A nanobody against ribosomal protein eS24

The target is eS24, a protein of the small ribosomal subunit. The site spans strands rich in charged side chains and neighbouring helices and loop residues, which offer hydrophobic patches, acidic groups and exposed backbone.

Target sequence: MDIDIIEEDENPMLHRTDVRFEVVHDEATPSRLSVRDSLAATLNKDAEEVVIHKLDTKFGMRKTVGYAKVYDNPEYARDVEQDHMLERNKIVADGEEEAEEA

Starting nanobody: QLQLVESGGGLVQAGGSMRLSCAASRNISDDEVGWHRQAPGKQRELVAKIAGRLPIYADSVKGRFTISRDNTKNTVYLQMNSLKVEDTAVYYCAAEDYENFPTYWGQGTQVTVSS

Here is the predicted structure of the unmutated complex.
């Protein structure tokens, strides 16, 4: 998959950058965690610093538009993000007993 | 589309309290929502914001203002206590829809603090 950064908006008070991006893929829609890992690699960040908020796959195109909040470190992500968003992005650093997700 | 409508503004004496409300046209529980203000001759400035679960405040209002959200009513509140004349401004509700950049704005409500 290829990741194109469309827009970045810095939020210093929240120690993060808001990112709009596009994923070009040849096969099935990529998973949230696969996109998170690829975006983190593209931005030279740790996976636990990247919170995917939405992935929207364009009908008839092999493209997904995504929105992410990229934090300066995982601690800031845990302070700001709601629990369900942290769970979807596996940012529970002290726990590994979470239920298997799809 | 997101529409935001502010209410609750008006005239209040210094030291008084006032609560602003912002009604949203859809569920905003996942949006980052907040309040900005613009005093005459000044640039619009952030007052308070709920980012996820973290409320943040401008230094000028910390300890006096409280932001809250009622997701069952799609409404954001700004409780303003110990009001000062310098709090006089047009107050705007703002929401960041993470599906669409940029920020959505209400039309504003006037708050006037008299001494």
């Amino acid at each position: 998959m290829d990741i194109d950064i469309i827009e970045e908006d810095e939020n210093p008070m929240l120690h993060r950058t808001d990112v709009r991006f596009e994923v070009v893929h040849d096969e099935a829609t990529p998973s949230r965690l696969s996109v998170r890992d690829s975006l983190a690699a593209t931005l030279n960040k740790d996976a636990e610093e990247v919170v995917i908020h939405k992935l929207d796959t364009k009908f008839g195109m092999r493209k997904t538009v995504g929105y992410a909040k990229v934090y300066d470190n995982p601690e800031y992500a845990r302070d700001v993000e709601q629990d369900h968003m942290l769970e979807r992005n596996k940012i529970v650093a002290d726990g590994e007993e979470e239920a298997e997700e799809a | 589309q997101l529409q935001l409508v502010e209410s609750g503004g008006g005239l209040v004496q210094a030291g008084g309290s006032m609560r602003l409300s912002c009604a949203a046209s859809r569920n905003i529980s996942d949006d980052e929502v907040g309040w900005h203000r613009q005093a005459p001759g000044k640039q619009r400035e952030l007052v308070a914001k709920i980012a996820g679960r973290l409320p943040i405040y401008a230094d000028s209002v910390k300890g006096r203002f409280t932001i809250s959200r009622d997701n069952t009513k799609n409404t954001v509140y700004l409780q303003m206590n110990s009001l000062k004349v310098e709090d006089t401004a047009v107050y705007y509700c703002a929401a960041e829809d993470y599906e669409n950049f940029p920020t959505y704005w209400g039309q504003g409500t006037q708050v006037t603090v008299s001494s």

Numbering runs sequentially along each chain, without an antibody scheme. None of these binders was made or tested; all structures and outcomes are computed.

At the start, the binder's E32 in CDR1 forms a salt bridge with target R16. In CDR2, A51, L54 and I56 cover a patch formed by target M13, L14 and V80, while R53 hydrogen-bonds to the target backbone and pairs with its D83. In CDR3, Y98 and E99 lie against target K54, and F101 against target R20 and Y67. Each round modifies the baseline, meaning the best design so far.

Round 1 makes the swaps S29G and Y98I, which leave predicted affinity about where it was. Binder position 29 loses its backbone hydrogen bond to target Q82, and I98 keeps contact with target H53 but gives up K54. Those contacts seem dispensable in this pose, and the baseline stays.

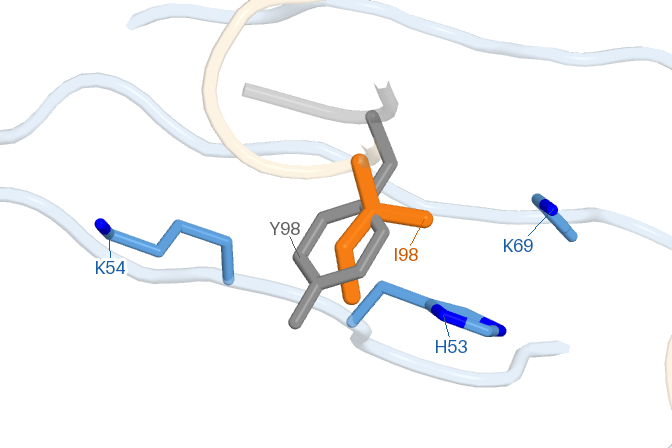
Y98I beside target H53, K54 and K69, with the old side chain gray, the new one orange and target residues blue. Dashes in these pictures mark polar contacts in a single prediction; only those that persist from model to model count as bonds in the text.

Round 2, with G52I and R53L, is dropped because it is predicted to bind far worse. No reliable bound arrangement emerges. Leucine cannot reproduce the arginine's salt bridge or side-chain hydrogen bonds, and isoleucine adds bulk beside target V80 and Q82, so either swap could be responsible.

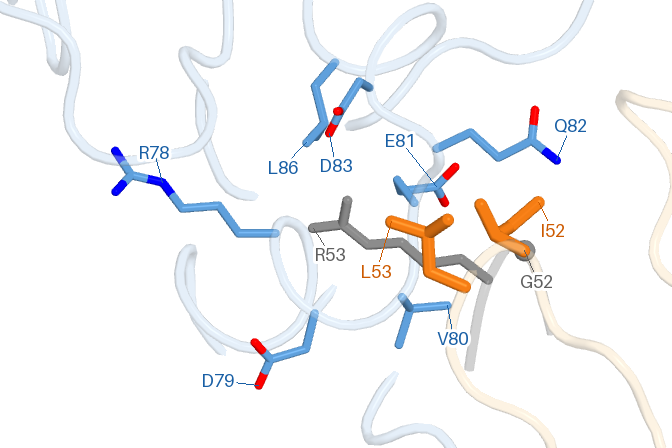
R53L and G52I beside target residues R78 through D83.

With P55N and F101W in round 3, the binder is expected to bind more strongly. Position 55 makes no lasting target contact before or after. The tryptophan keeps target Y67 and rests on D18 in place of R20, while binder E96 gains a salt bridge to target R16 and CDR2 picks up target D79. The broader ring plausibly covers the strands better, although the swaps are not tested separately. Both enter the baseline.

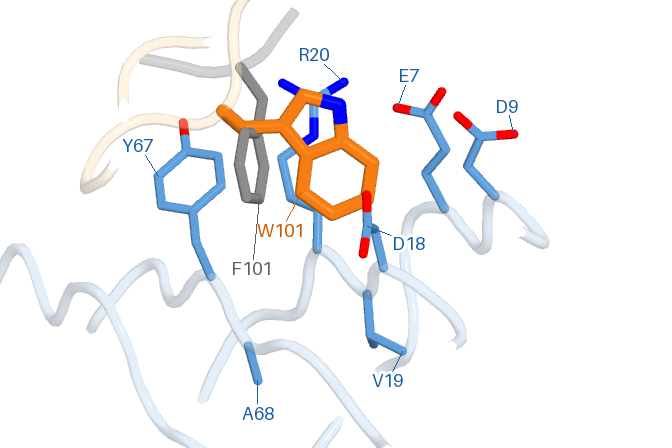
F101W near target D18, R20 and Y67, with the old binder overlaid on the new pose.

The prediction for round 4, combining E32Q, L54H, E96D and N100Q, is a large loss. The complex cannot be placed with confidence. In the baseline, binder E32 and E96 both pair with target R16 and K69. Neutralizing one acid and shortening the other may undo that network, though putting histidine against target V80 could also hurt.

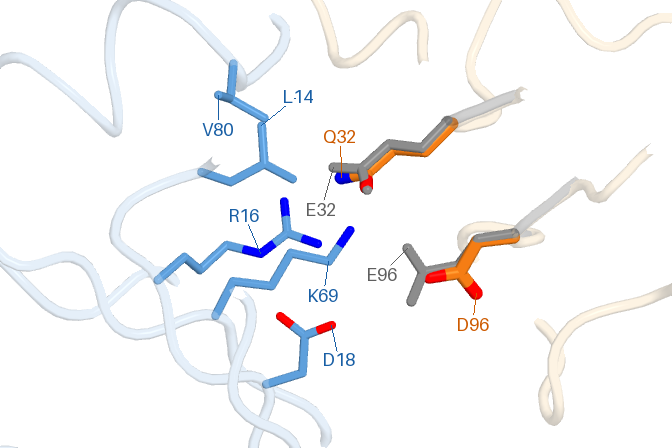
E32Q and E96D near target R16, D18 and K69, with the variant overlaid on the earlier pose.

In round 5, with R53K, L54V, I56V and Y98F, modelled binding is about as strong as the baseline's. The lysine still hydrogen-bonds to the target backbone and finds its D83 instead of D79, and both valines stay on the hydrophobic patch. F98 loses the tyrosine's hydrogen bonds, perhaps offset by new ones from binder E96 and W101. None of these swaps is kept.

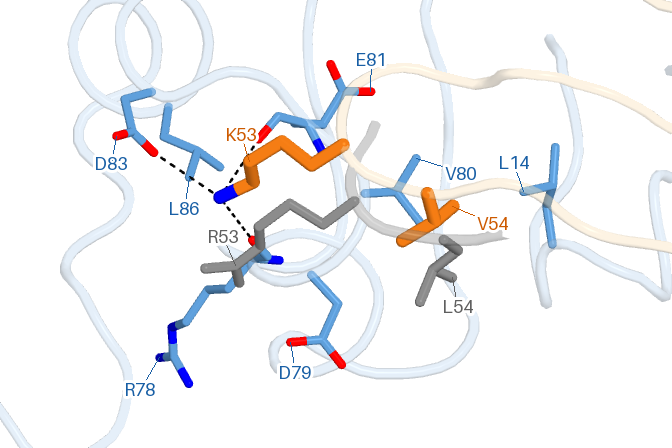
R53K and L54V near target D79, V80 and D83.

Round 6 tries N100Q alone, and the predicted hold is neither appreciably tighter nor looser. The longer amide turns a glancing contact with target K54 into a hydrogen bond, which may gain little in competition with water. The baseline keeps N100.

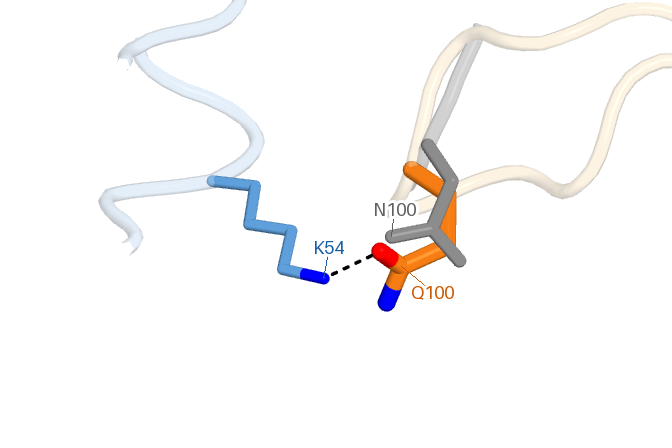
N100Q beside target K54.

Round 7 pairs A51K with N100W, which sharply weakens predicted affinity. There is no dependable pose to inspect. Binder A51 sits against target L14, where a long, charged lysine probably fits poorly, but the bulky tryptophan near target K54 cannot be excluded as a cause.

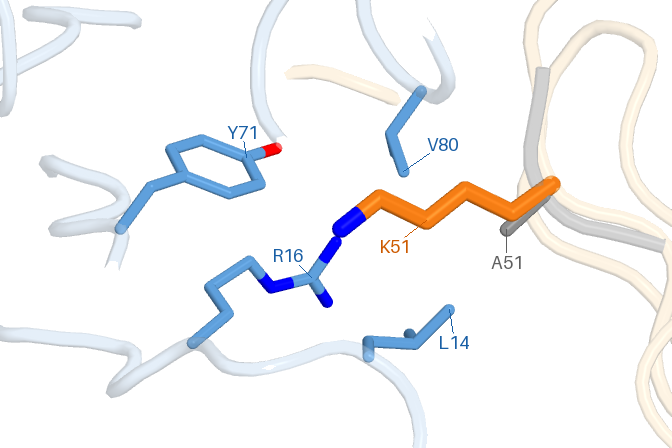
A51K near target L14, R16 and V80, with the variant overlaid on the earlier pose.

The D30T variant of round 8 brings no real computed gain or loss. Threonine lies against target Q82 just as aspartate does, suggesting that this contact needs no negative charge. The swap is not carried forward.

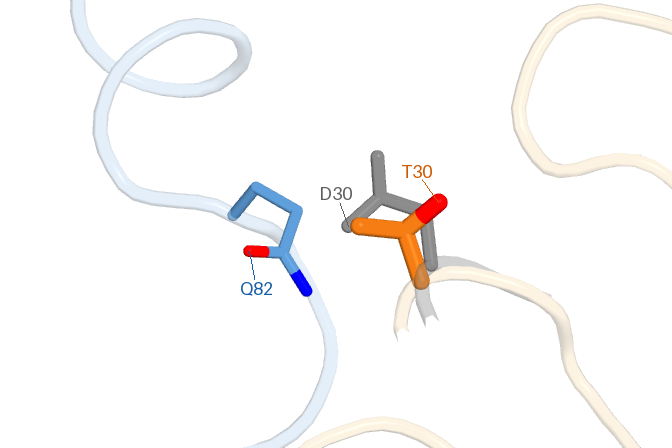
D30T beside target Q82.

Given S29I, D30K, K49D and I56V in round 9, the binder is expected to bind less strongly. K30 adds a backbone hydrogen bond to target Q82, and V56 still covers target M13 and L14. However, binder E96 loses its salt bridge to target R16, and W101 leaves target D18. The cost may be indirect, possibly arising from the two charge reversals.

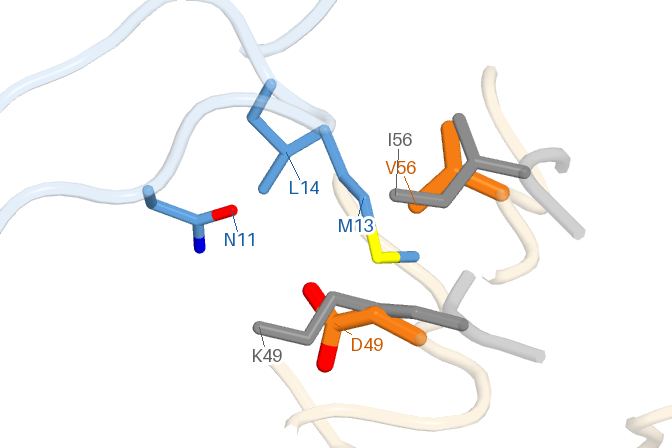
I56V and K49D near target N11, M13 and L14.

For S29F, K49Q, L54K and Y98R in round 10, the prediction is a loss. F29 settles against target Q82, and the new lysine trades packing for a salt bridge with target D79. But R98 only grazes target K54, whereas the baseline tyrosine lies across target H53, Q82 and M85 and hydrogen-bonds to E81. Emptying that spot may outweigh the additions.

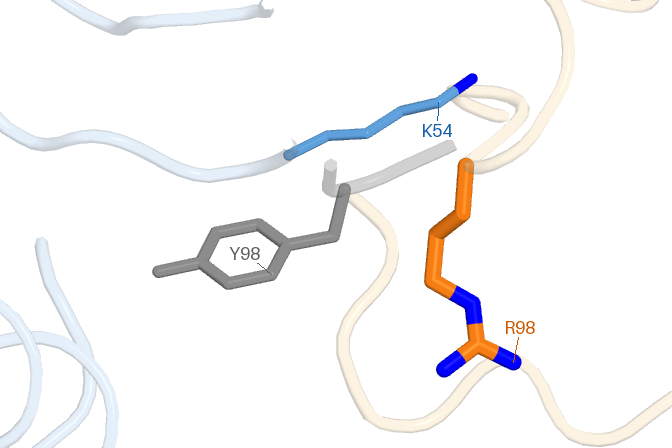
Y98R near target K54, with the old binder overlaid on the new pose.

In round 11, with E32D, K49G, R53G and Y57R, modelled binding is far weaker than the baseline's. No convincing complex forms. Glycine removes the arginine that pairs with target D79, and a shorter acid at binder position 32 may fall short of target R16 and K69. These are plausible causes, but neither is isolated.

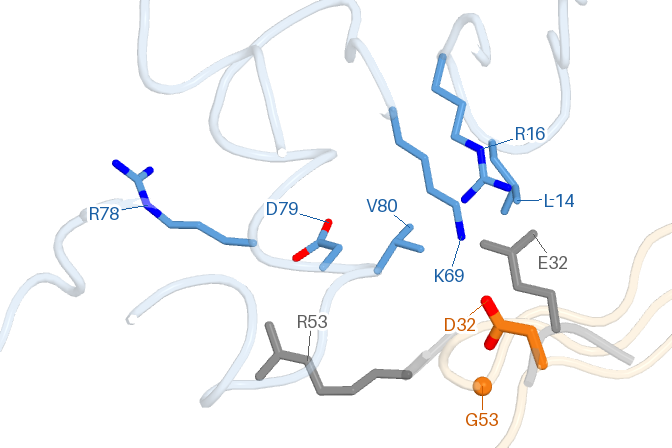
E32D and R53G near target R16, K69 and D79.

Round 12 tries L54V alone, and the predicted hold is tighter. Leucine touches target D79 and V80, while the smaller, branched valine retains only D79, so the contacts do not explain the gain. V54 joins N55 and W101 in the baseline.

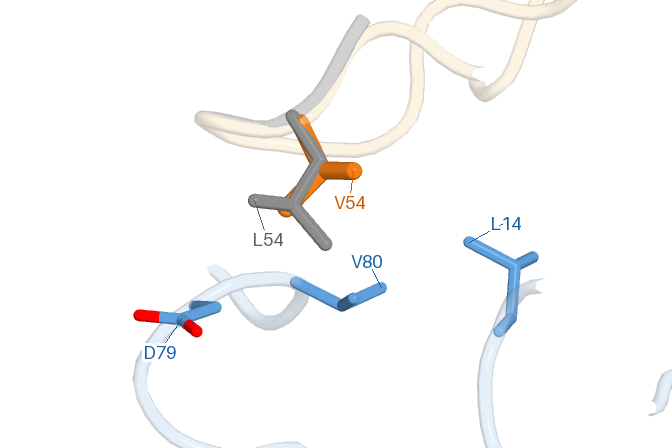
L54V near target L14, D79 and V80.

Round 13 introduces Y98S, which weakens predicted affinity. Serine only brushes target H53 and M85, giving up the ring's packing and the hydrogen bonds to target E81 and Q82. Binder E96 also loses its salt bridge to target R16. Serine appears too small to span this surface.

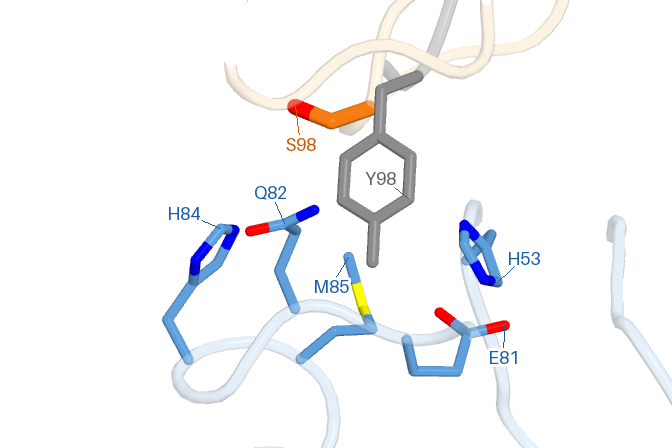
Y98S near target H53, E81, Q82 and M85.

Round 14, with G52A and R53N, is set aside because it is predicted to bind worse. Asparagine preserves the hydrogen bonds to the backbone of target R78 and D79, and alanine adds one to V80. Yet binder A51 leaves target L14, and Y98 loses its packing with target H53 and its bond to E81. A shift in seating or the missing positive charge could account for this.

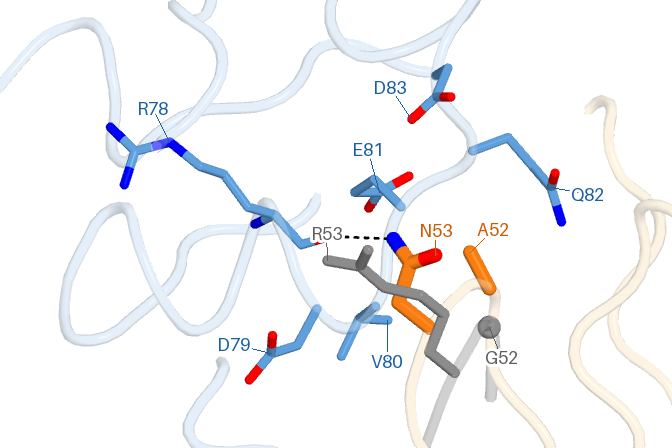
R53N and G52A beside target residues R78 through D83.

With S29G and E96D in round 15, the binder is expected to hold less strongly. G29 merely skims target Q82. The shorter D96 loses the glutamate's salt bridges to target R16 and K69 and its hydrogen bond to Y67, making lost reach the likelier explanation in this setting.

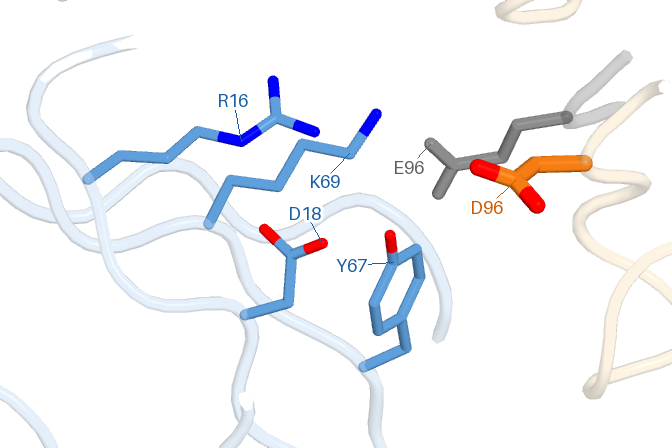
E96D near target R16, D18, Y67 and K69.

The prediction for Y98I alone, in round 16, is a loss. Isoleucine lies against target Q82, H84 and M85 but has no hydroxyl to offer E81. Binder E96 also parts from target R16, and N100 loses a hydrogen bond to target K54. The contrast with round 1 may reflect the richer contacts the tyrosine has since acquired.

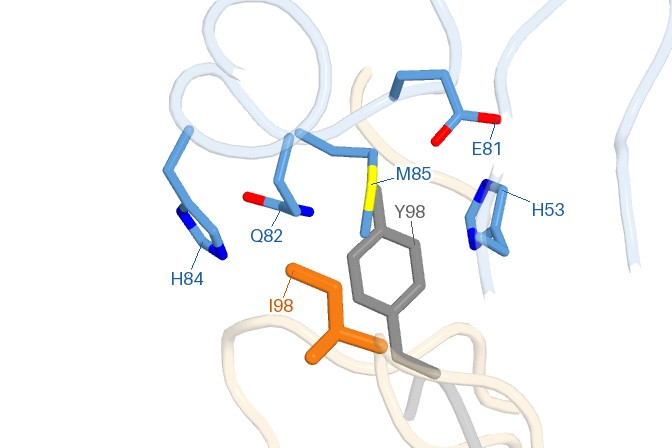
Y98I near target H53, E81, H84 and M85.

In round 17, with D31L, E96D, Y98I and P102R, modelled binding is stronger than the baseline's. L31, D96 and R102 make no persistent target contact. I98 now sits among target D18, H53 and K69, and binder R53 shifts its backbone hydrogen bond from target D79 to V80. Shortening residue 96 sacrifices salt bridges, but may ease repulsion from target D18 and make room for the isoleucine. That could explain why swaps from two losing rounds work together, although D31L and P102R may contribute indirectly. All four are kept.

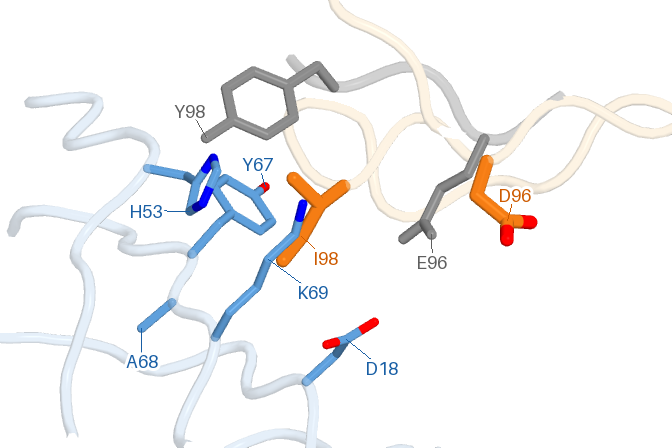
Y98I and E96D near target D18, H53 and K69, with the old binder overlaid on the new pose.

The best design overall carries D31L, L54V, P55N, E96D, Y98I, F101W and P102R. It is predicted to bind far better than the start, with moderate confidence in its interface.

Final nanobody: QLQLVESGGGLVQAGGSMRLSCAASRNISDLEVGWHRQAPGKQRELVAKIAGRVNIYADSVKGRFTISRDNTKNTVYLQMNSLKVEDTAVYYCAADDIENWRTYWGQGTQVTVSS

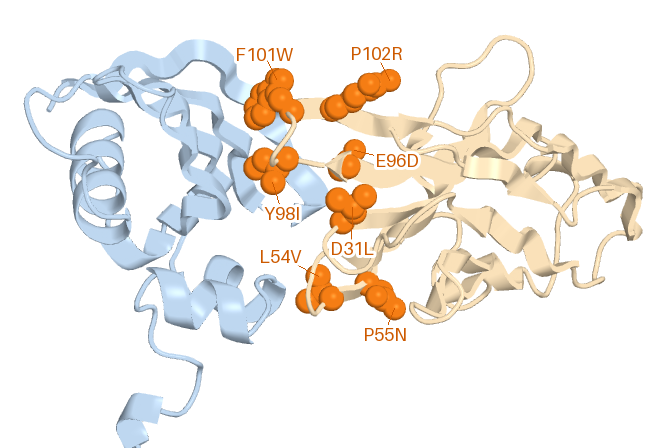
The whole final complex, with the target pale blue, the binder pale orange and side chains that differ from the start as orange spheres.

For this target, the predictions favor glutamate at binder position 32, facing target R16 and K69, and a long, positive side chain at 53, reaching the target backbone near R78 and a neighbouring acid. Compact hydrophobic residues at binder positions 51, 54 and 56 suit target M13, L14 and V80, with valine preferred over leucine at 54. The favored designs also carry tryptophan at 101, which ultimately spreads across target E7, D9, D18, V19, R20 and Y67.

Binder positions 96 and 98 appear best chosen together: glutamate with tyrosine, or aspartate with isoleucine in the company of L31 and R102. The predictions disfavor serine at 98 and, on the less direct evidence of combined swaps, arginine at 98, added bulk at 51 or 52, a neutral or shorter residue at 32, and removal of the positive charge at 53.